A single lysine holds the middle of this binding site: a long, positively charged side chain on a helix, with polar and greasy neighbors around it. It belongs to our target, the DUF7793 domain-containing protein from Cytophaga sp., and the binder we are fitting to it is a nanobody. Everything here, structures and outcomes alike, is computed; nobody has measured whether any of these proteins bind.

The target chain reads: MSEHTIYEIEQLKHWIQDGIVHGVYKRDGIITLDVAKQIISLRLGMQNGEIHPAIAYLSESHIITPAARKYFAKEAYIGLTKMAVIVNSKMKSNFLNIYILIDKPVKPTRVFTNKEEAIKWLKS
The starting nanobody reads: EVQLVESGGGVVQPGGSLRLSCVASRIDVSKSVMAWYRQTPGNQRDWLATIVNPRIIEYADSVKGRFTVSRDNAKNTVYLQMNSLRPEDTALYYCRDMFRSYWGQGTLVTVSS

Co-folded model of the target and the binder:
């Protein structure tokens, strides 16, 4: 049983469930630097000073601008212990591009296609 | 019902300053994420600034250095201090409670000679 409040701006939904911060983009979103800053600000407000592991859900329809990618590689880890990124099998053809974007993340980061495995890793 | 009331808009010359206020009711601004946006006719609302708390404040690059967001918890009010205003800052300005996605009515800022 999990209850959570969903916080939503523009193209993004955030919630905390079982001590894990979740973030999913609505379809057809473009993630600019301004959007990335709003995402991180909302997440930090939602965490209210607490530190959590995170799950990010990516779909093939998302476009992340170069400025937003740089921001996510560093500033997005404020308030996080580690991050799991969930992708589907269609995204495997673009897998290296996503992984290269965060190829030097400042905290532990792994990519999964299975949510249960990601959660297991986040809790380890 | 949550209400956000913006005020302080007006007509100002380029290079001038204005201070916008957003007075909230039925929410506590100190326990929410408050933000400022602006909108010109026919366009989406553009994000300008967000205040989570006095130590966590973010700005859009287009206004960084010119605009400052702050809040007064005793008055349940969020402010946007706008300096070095330019004609392209002309817009309807809104505050927003990002936790609940409530919007104010907006206050009009016109920057013209």
């Amino acid at each position: 049983m999990s209850e959570h409040t969903i916080y939503e701006i523009e193209q993004l939904k955030h919630w905390i469930q079982d001590g894990i911060v979740h973030g999913v983009y609505k379809r057809d979103g473009i993630i600019t630097l301004d959007v990335a800053k709003q995402i991180i600000s909302l997440r930090l407000g939602m965490q209210n000073g607490e530190i959590h592991p995170a799950i990010a859900y990516l779909s093939e329809s998302h476009i992340i601008t170069p400025a937003a990618r740089k921001y996510f590689a560093k500033e997005a880890y404020i308030g996080l212990t580690k991050m799991a990124v969930i992708v589907n099998s269609k995204m495997k053809s673009n897998f290296l591009n996503i992984y290269i974007l965060i190829d030097k993340p400042v905290k532990p980061t792994r990519v999964f296609t299975n949510k249960e495995e990601a959660i297991k890793w986040l809790k380890s | 019902e949550v209400q956000l009331v913006e005020s302080g808009g007006g007509v100002v010359q380029p290079g001038g300053s204005l201070r916008l206020s957003c007075v909230a009711s039925r929410i506590d601004v100190s326990k929410s994420v408050m933000a400022w946006y602006r909108q010109t006719p026919g366009n989406q609302r553009d994000w300008l600034a967000t205040i989570v708390n006095p130590r966590i404040i973010e700005y859009a690059d287009s206004v960084k250095g010119r605009f400052t967001v702050s809040r007064d918890n005793a008055k349940n009010t969020v402010y946007l201090q706008m300096n070095s205003l330019r004609p392209e800052d002309t817009a309807l300005y809104y505050c927003r409670d990002m936790f609940r996605s409530y919007w104010g009515q907006g206050t009009l800022v016109t920057v013209s000679s």

Residues are numbered straight along each chain as shown, not by an antibody scheme. The lysine is target K37. In the starting model, three parts of the nanobody share the site. Around target K37, binder E58 and D61 each form a salt bridge, binder Y59 gives a hydrogen bond from its backbone, and binder W47 packs alongside, touching target D34 and Q38 as well. Binder Y37 hydrogen-bonds to target Q38. Next door, binder T50 and V52 rest on target S41, binder I56 reaches target L44, and binder V33 sits against target G45. From the third loop, binder F99 covers a greasy patch made by target Y7, L42, G45 and M46, while binder M98 touches target I9. Each candidate below changes the incumbent, meaning the best design so far, and we begin with the starting nanobody in that role.

The first candidate carries F99S, in the third loop. It scores below the incumbent, by a clear margin, so the incumbent stays. The phenylalanine touches target Y7, L42, G45 and M46; the serine keeps only Y7. Binder V33 picks up a contact with target L42, but that does not make up the difference. Serine is probably too small and too polar to cover a greasy patch.

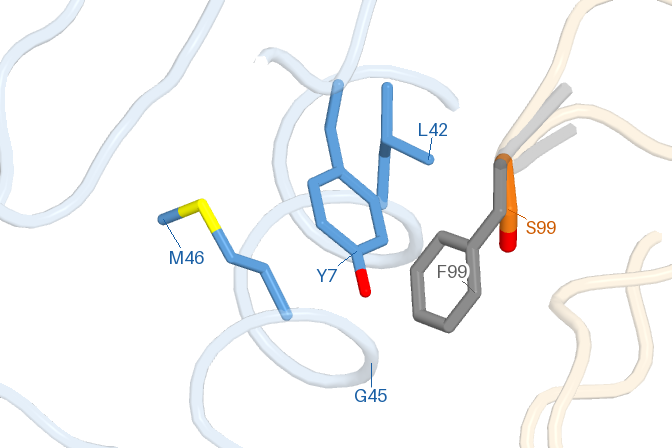
Close-up of F99S with target Y7, L42, G45 and M46; the old side chain is gray, the new one orange and the target's residues blue. Here and below, any dashes link polar atoms that lie close in one sampled model; the description keeps to bonds found in a majority of the models.

Next is T50P, in the second loop. This replacement is predicted to be very harmful, and the incumbent is kept. Binder T50 lies against target S41, a small polar residue. With proline there, the modelling settles on no trustworthy arrangement, so there are no new contacts to compare. One possible reason is that proline has no hydroxyl to offer this polar spot.

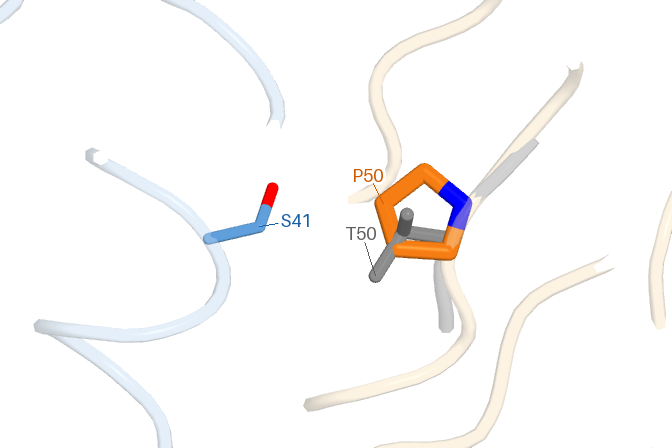
Close-up of T50P, laid onto the earlier design's pose, with target S41.

Now E58G, also in the second loop. The candidate is expected to be a much weaker binder, and we do not carry it forward. Binder E58 both packs against target K37 and pairs with its charge. Glycine has no side chain, so it can do neither, which is a likely reason for the drop. The complex is not modelled with any confidence.

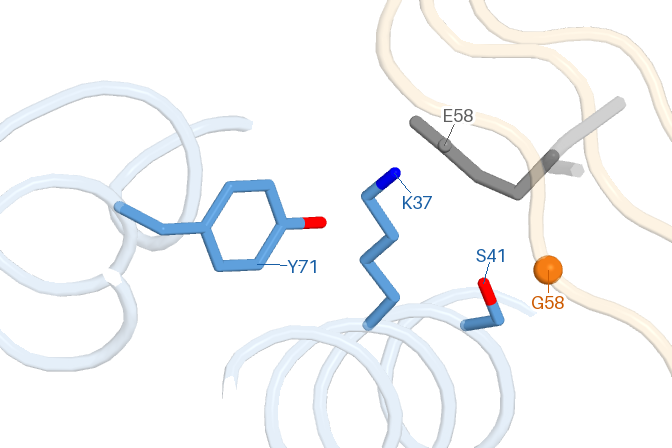
Close-up of E58G with target K37, S41 and Y71.

We move to the third loop for R96Y. The predicted effect is strongly negative; the incumbent holds. Binder R96 only grazes target E8, I9 and E10. The tyrosine actually makes a firmer contact with target I9, yet the whole pose shifts. Two of those three neighbors are acidic, so losing the arginine's positive charge may matter more than the contact gained.

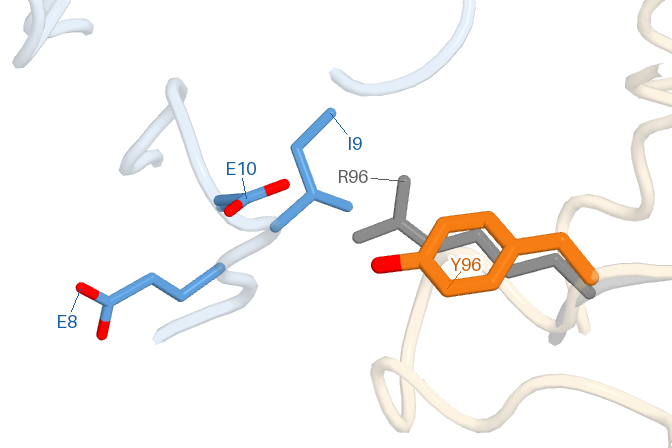
Close-up of R96Y with target E8, I9 and E10.

A few residues along, the replacement is S101V. It is predicted to destabilize the complex badly, and the incumbent remains. Binder S101 is a small side chain at the edge of target E8. Valine is larger and nonpolar, a poor neighbor for a charged glutamate, and that may be the trouble. No dependable pose comes out, so the contacts themselves can't tell us.

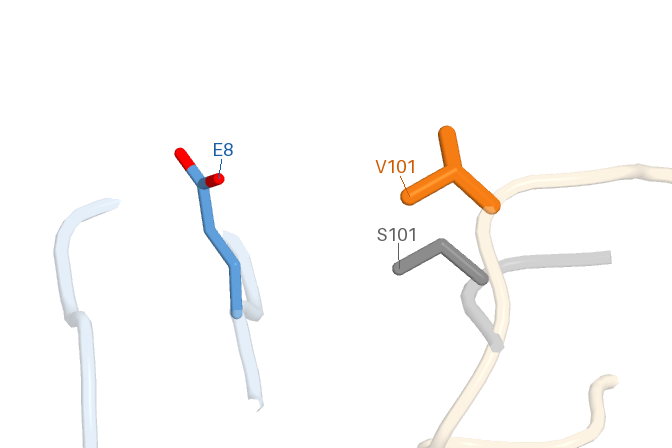
Close-up of S101V, laid onto the earlier design's pose, with target E8.

Back to position 50, this time with T50Y. The candidate scores far below the incumbent and is set aside. The threonine has its modest contact with target S41; for the tyrosine, the model gives no arrangement worth trusting. Tyrosine does carry a hydroxyl, so polarity alone is not the issue here. Its bulk is the likelier problem.

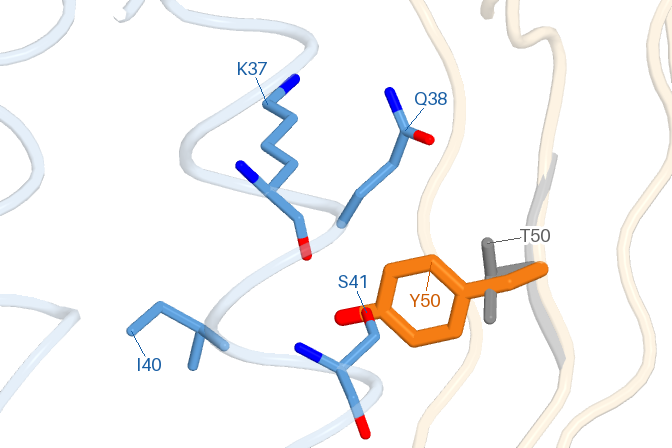
Close-up of T50Y, laid onto the earlier design's pose, with target K37, Q38, I40 and S41.

Position 58 returns as E58K. It is expected to bind far more weakly, and the incumbent stands. Here the binder's negative charge, paired with target K37, becomes a positive one. Two lysines facing each other should repel, which offers a simple reading, though the predicted complex is too uncertain to show it.

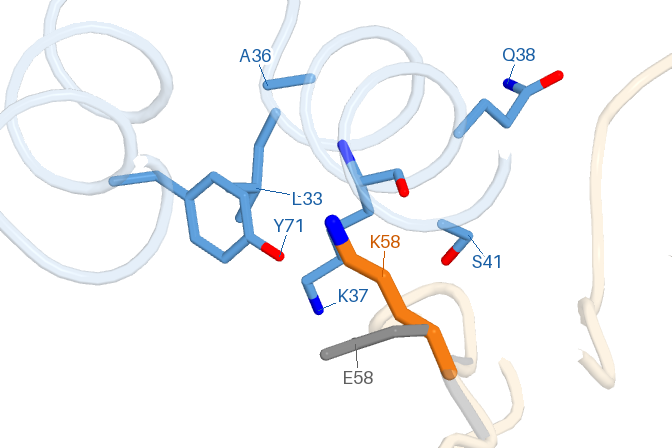
Close-up of E58K, laid onto the earlier design's pose, with target L33, A36, K37, Q38, S41 and Y71.

At position 96 we try R96L. This one is predicted to be very harmful too, and it is dropped. The arginine's light touch on target E8, I9 and E10 gives way to a side chain with no reliable placement. Leucine, like the tyrosine tried here before, brings no positive charge to the acidic pair, so the same inference fits both.

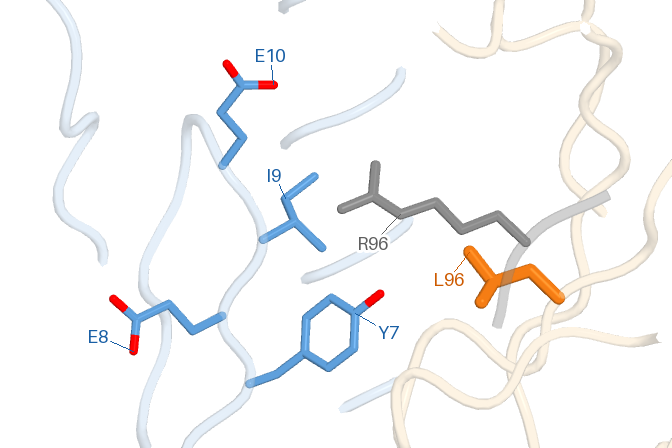
Close-up of R96L with target Y7, E8, I9 and E10.

In the first loop we have V33T, a swap between side chains of similar size. The predicted effect is negative, and large; the incumbent does not change. Binder V33 packs against target G45. The threonine merely brushes target G45 and S41. A hydroxyl where a methyl group used to be may suit this snug, nonpolar contact poorly.

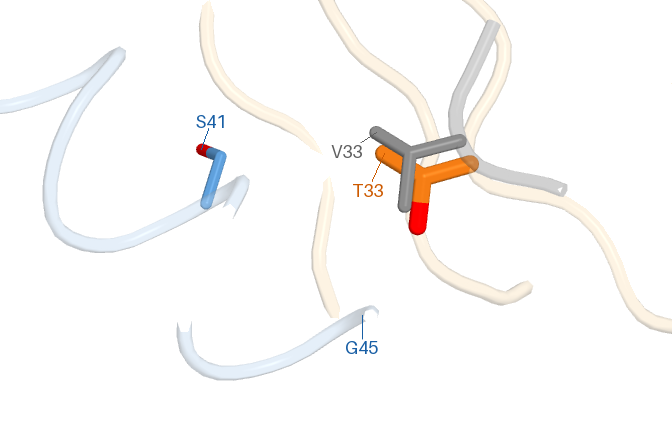
Close-up of V33T with target S41 and G45.

Then comes S101Y. The candidate is expected to be a much weaker binder, so we leave it behind. Again the serine sits lightly by target E8, and again its replacement has no confident position. Tyrosine is polar at its tip, unlike valine, but both are bigger than serine. Limited room is the reading that covers both.

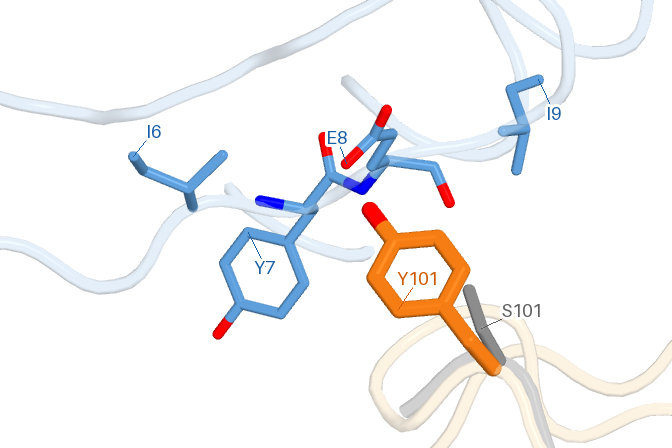
Close-up of S101Y, laid onto the earlier design's pose, with target I6, Y7, E8 and I9.

In the second loop, V52W puts a large aromatic ring in place of a compact side chain. It is predicted to destabilize the complex by a wide margin, and the incumbent is retained. Binder V52 rests on target S41; the tryptophan finds no credible pose. Its size is the probable reason.

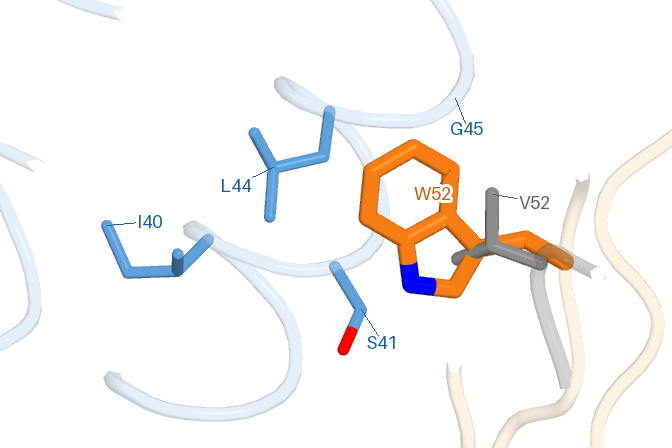
Close-up of V52W, laid onto the earlier design's pose, with target I40, S41, L44 and G45.

The same position goes the other way in size with V52A. This replacement is predicted to be harmless: it scores level with the incumbent, which we keep. Binder A52 loses the contact with target S41 and only skims G45. Around it, much rearranges. Binder V33 reaches target Y7, T50 hydrogen-bonds to target S41, and P54 meets target N48, while F99 lets go of target L42, G45 and M46. Perhaps these gains and losses roughly cancel.

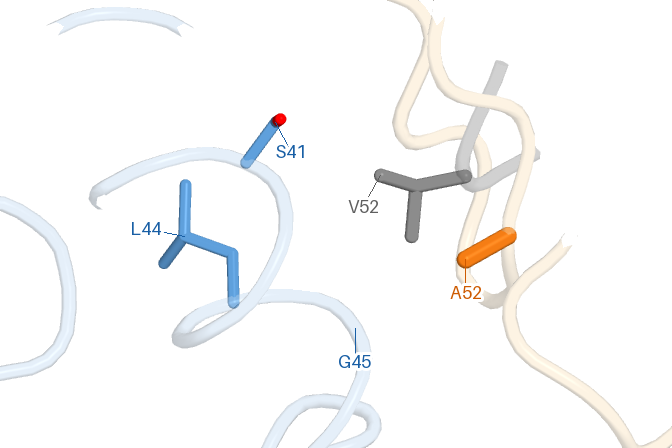
Close-up of V52A with target S41, L44 and G45.

Beside binder E58, we test Y59Q. The candidate scores above the incumbent, clearly, and takes its place. Binder residue 59 bonds to target K37 through its backbone, and that bond survives the change. What is new lies next door: binder E58 now also hydrogen-bonds to target Y71. That extra bond may account for the predicted gain, although the contacts don't show how the glutamine brings it about.

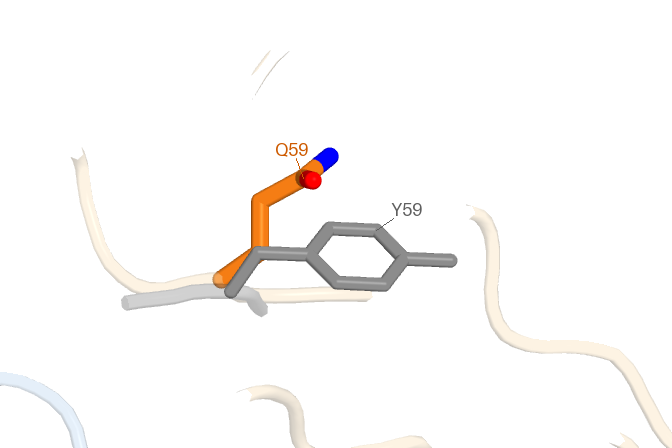
Close-up of Y59Q, where no target residue is close enough to be drawn.

With Q59 now in the incumbent, we return to the first loop for V33I. It is predicted to be very harmful, and the incumbent stays put. In this model binder V33 packs against target S41. Isoleucine is just as nonpolar but slightly larger, and no confident pose results. A tight fit would explain that, if the inference is right.

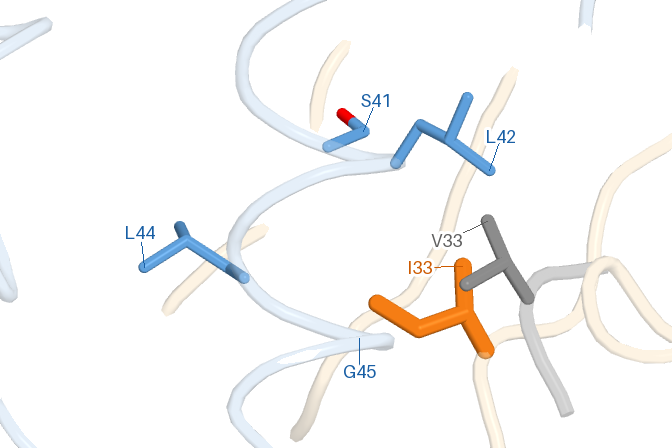
Close-up of V33I with target S41, L42, L44 and G45.

At the greasy patch, the replacement is F99D. The predicted effect is strongly negative, and nothing is carried forward. Binder F99 covers target Y7, L42, G45 and M46; the aspartate has no dependable placement among them. A negative charge is likely unwelcome against mostly nonpolar neighbors.

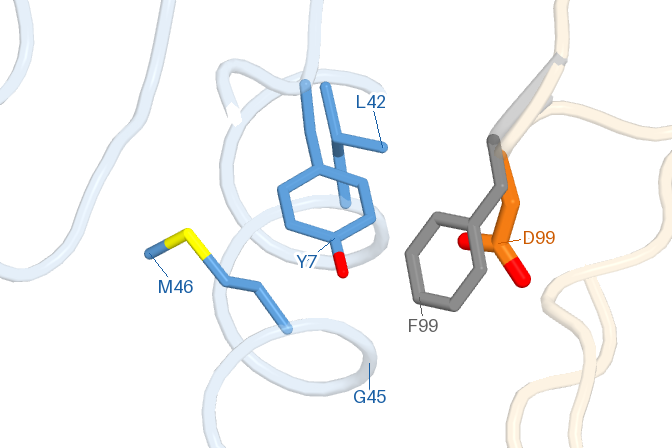
Close-up of F99D, laid onto the earlier design's pose, with target Y7, L42, G45 and M46.

Position 58 comes up once more, with E58N. This candidate is expected to be a stronger binder, by a plain margin, and becomes the incumbent. The asparagine still packs against target K37 and keeps the hydrogen bond to target Y71, but the salt bridge to K37 is gone. The contacts don't explain why losing it should help. At most, binder D61, which still pairs with target K37, may make the loss affordable.

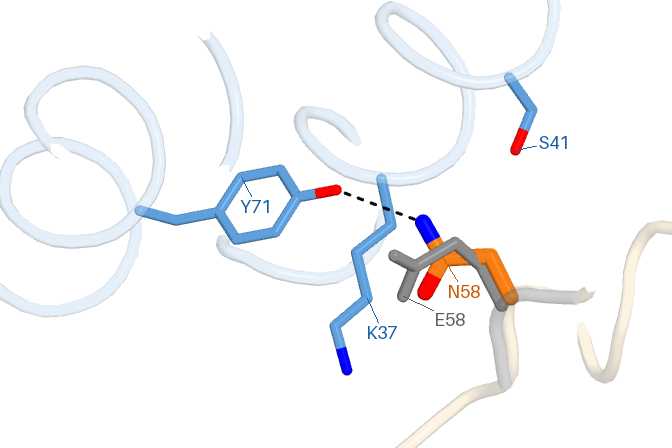
Close-up of E58N with target K37, S41 and Y71.

On this new incumbent we try F99M. It is predicted to be harmless, neither better nor worse to any real degree, so the incumbent keeps its phenylalanine. Binder M99 touches target Y7 and G45 but no longer L42 or M46. Methionine is also large and nonpolar, which may be why the shorter contact list costs so little.

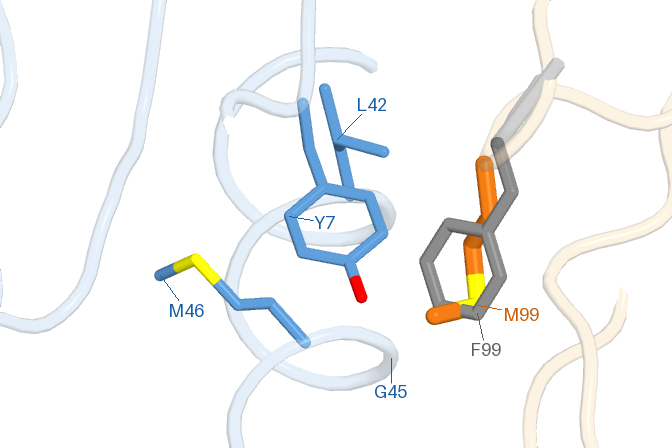
Close-up of F99M with target Y7, L42, G45 and M46.

At the edge of the second loop we look at N53R. The candidate scores about even with the incumbent and is not adopted. Binder N53 scarcely meets target N48, whereas the arginine packs against it and adds a hydrogen bond. On paper that is more interface, yet no gain is predicted, and the contacts give no reason why.

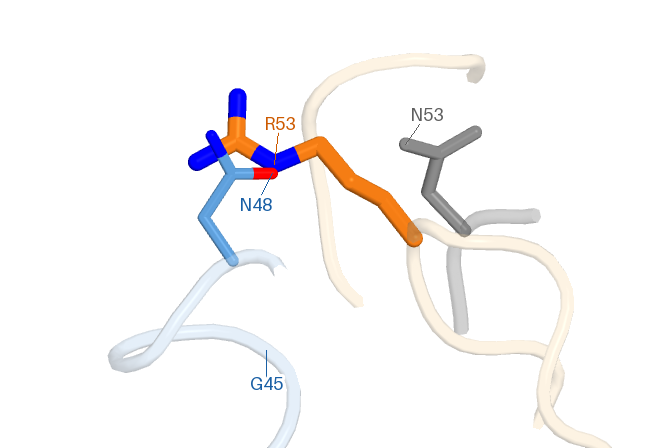
Close-up of N53R with target G45 and N48.

So the best design is the starting nanobody with Y59Q + E58N, and it is expected to be a far stronger binder than the start.

Its full sequence reads: EVQLVESGGGVVQPGGSLRLSCVASRIDVSKSVMAWYRQTPGNQRDWLATIVNPRIINQADSVKGRFTVSRDNAKNTVYLQMNSLRPEDTALYYCRDMFRSYWGQGTLVTVSS

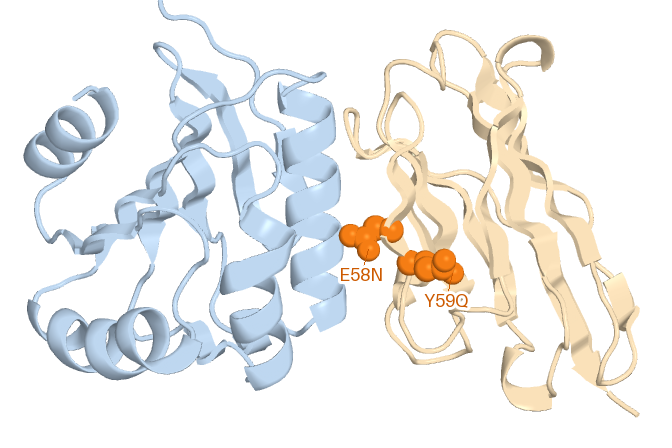
The whole final complex, with the target pale blue, the binder pale orange, and the side chains that differ from the start shown as orange spheres.

What does this target want from a binder? Around target K37, the predictions favor a side chain at binder position 58 that is polar and can reach both K37 and Y71. Asparagine does best, glutamate is workable, and glycine and lysine are to be avoided. Asparagine was tried only with Q59 already present, so its benefit is shown only in that setting. At 59 the backbone makes the contact, and glutamine is favored over tyrosine.

Against target S41 and G45, the fit looks close. Position 33 favors valine: threonine and isoleucine both fare far worse. Position 50 favors threonine over proline or tyrosine. Position 52 accepts valine or alanine, but not tryptophan.

Over target Y7, L42, G45 and M46, position 99 wants a large nonpolar side chain. Phenylalanine and methionine both serve; serine and especially aspartate do not.

Near target E8 and E10, the predictions favor keeping arginine at 96, which forms a salt bridge with target E10 in the final model, and keeping the small serine at 101. Out by target N48, position 53 tolerates asparagine or arginine, and extra contact there buys nothing.

Binder Y37, W47, I56 and D61 also touch the target in the final model, but none of them was varied, so their importance remains an open question.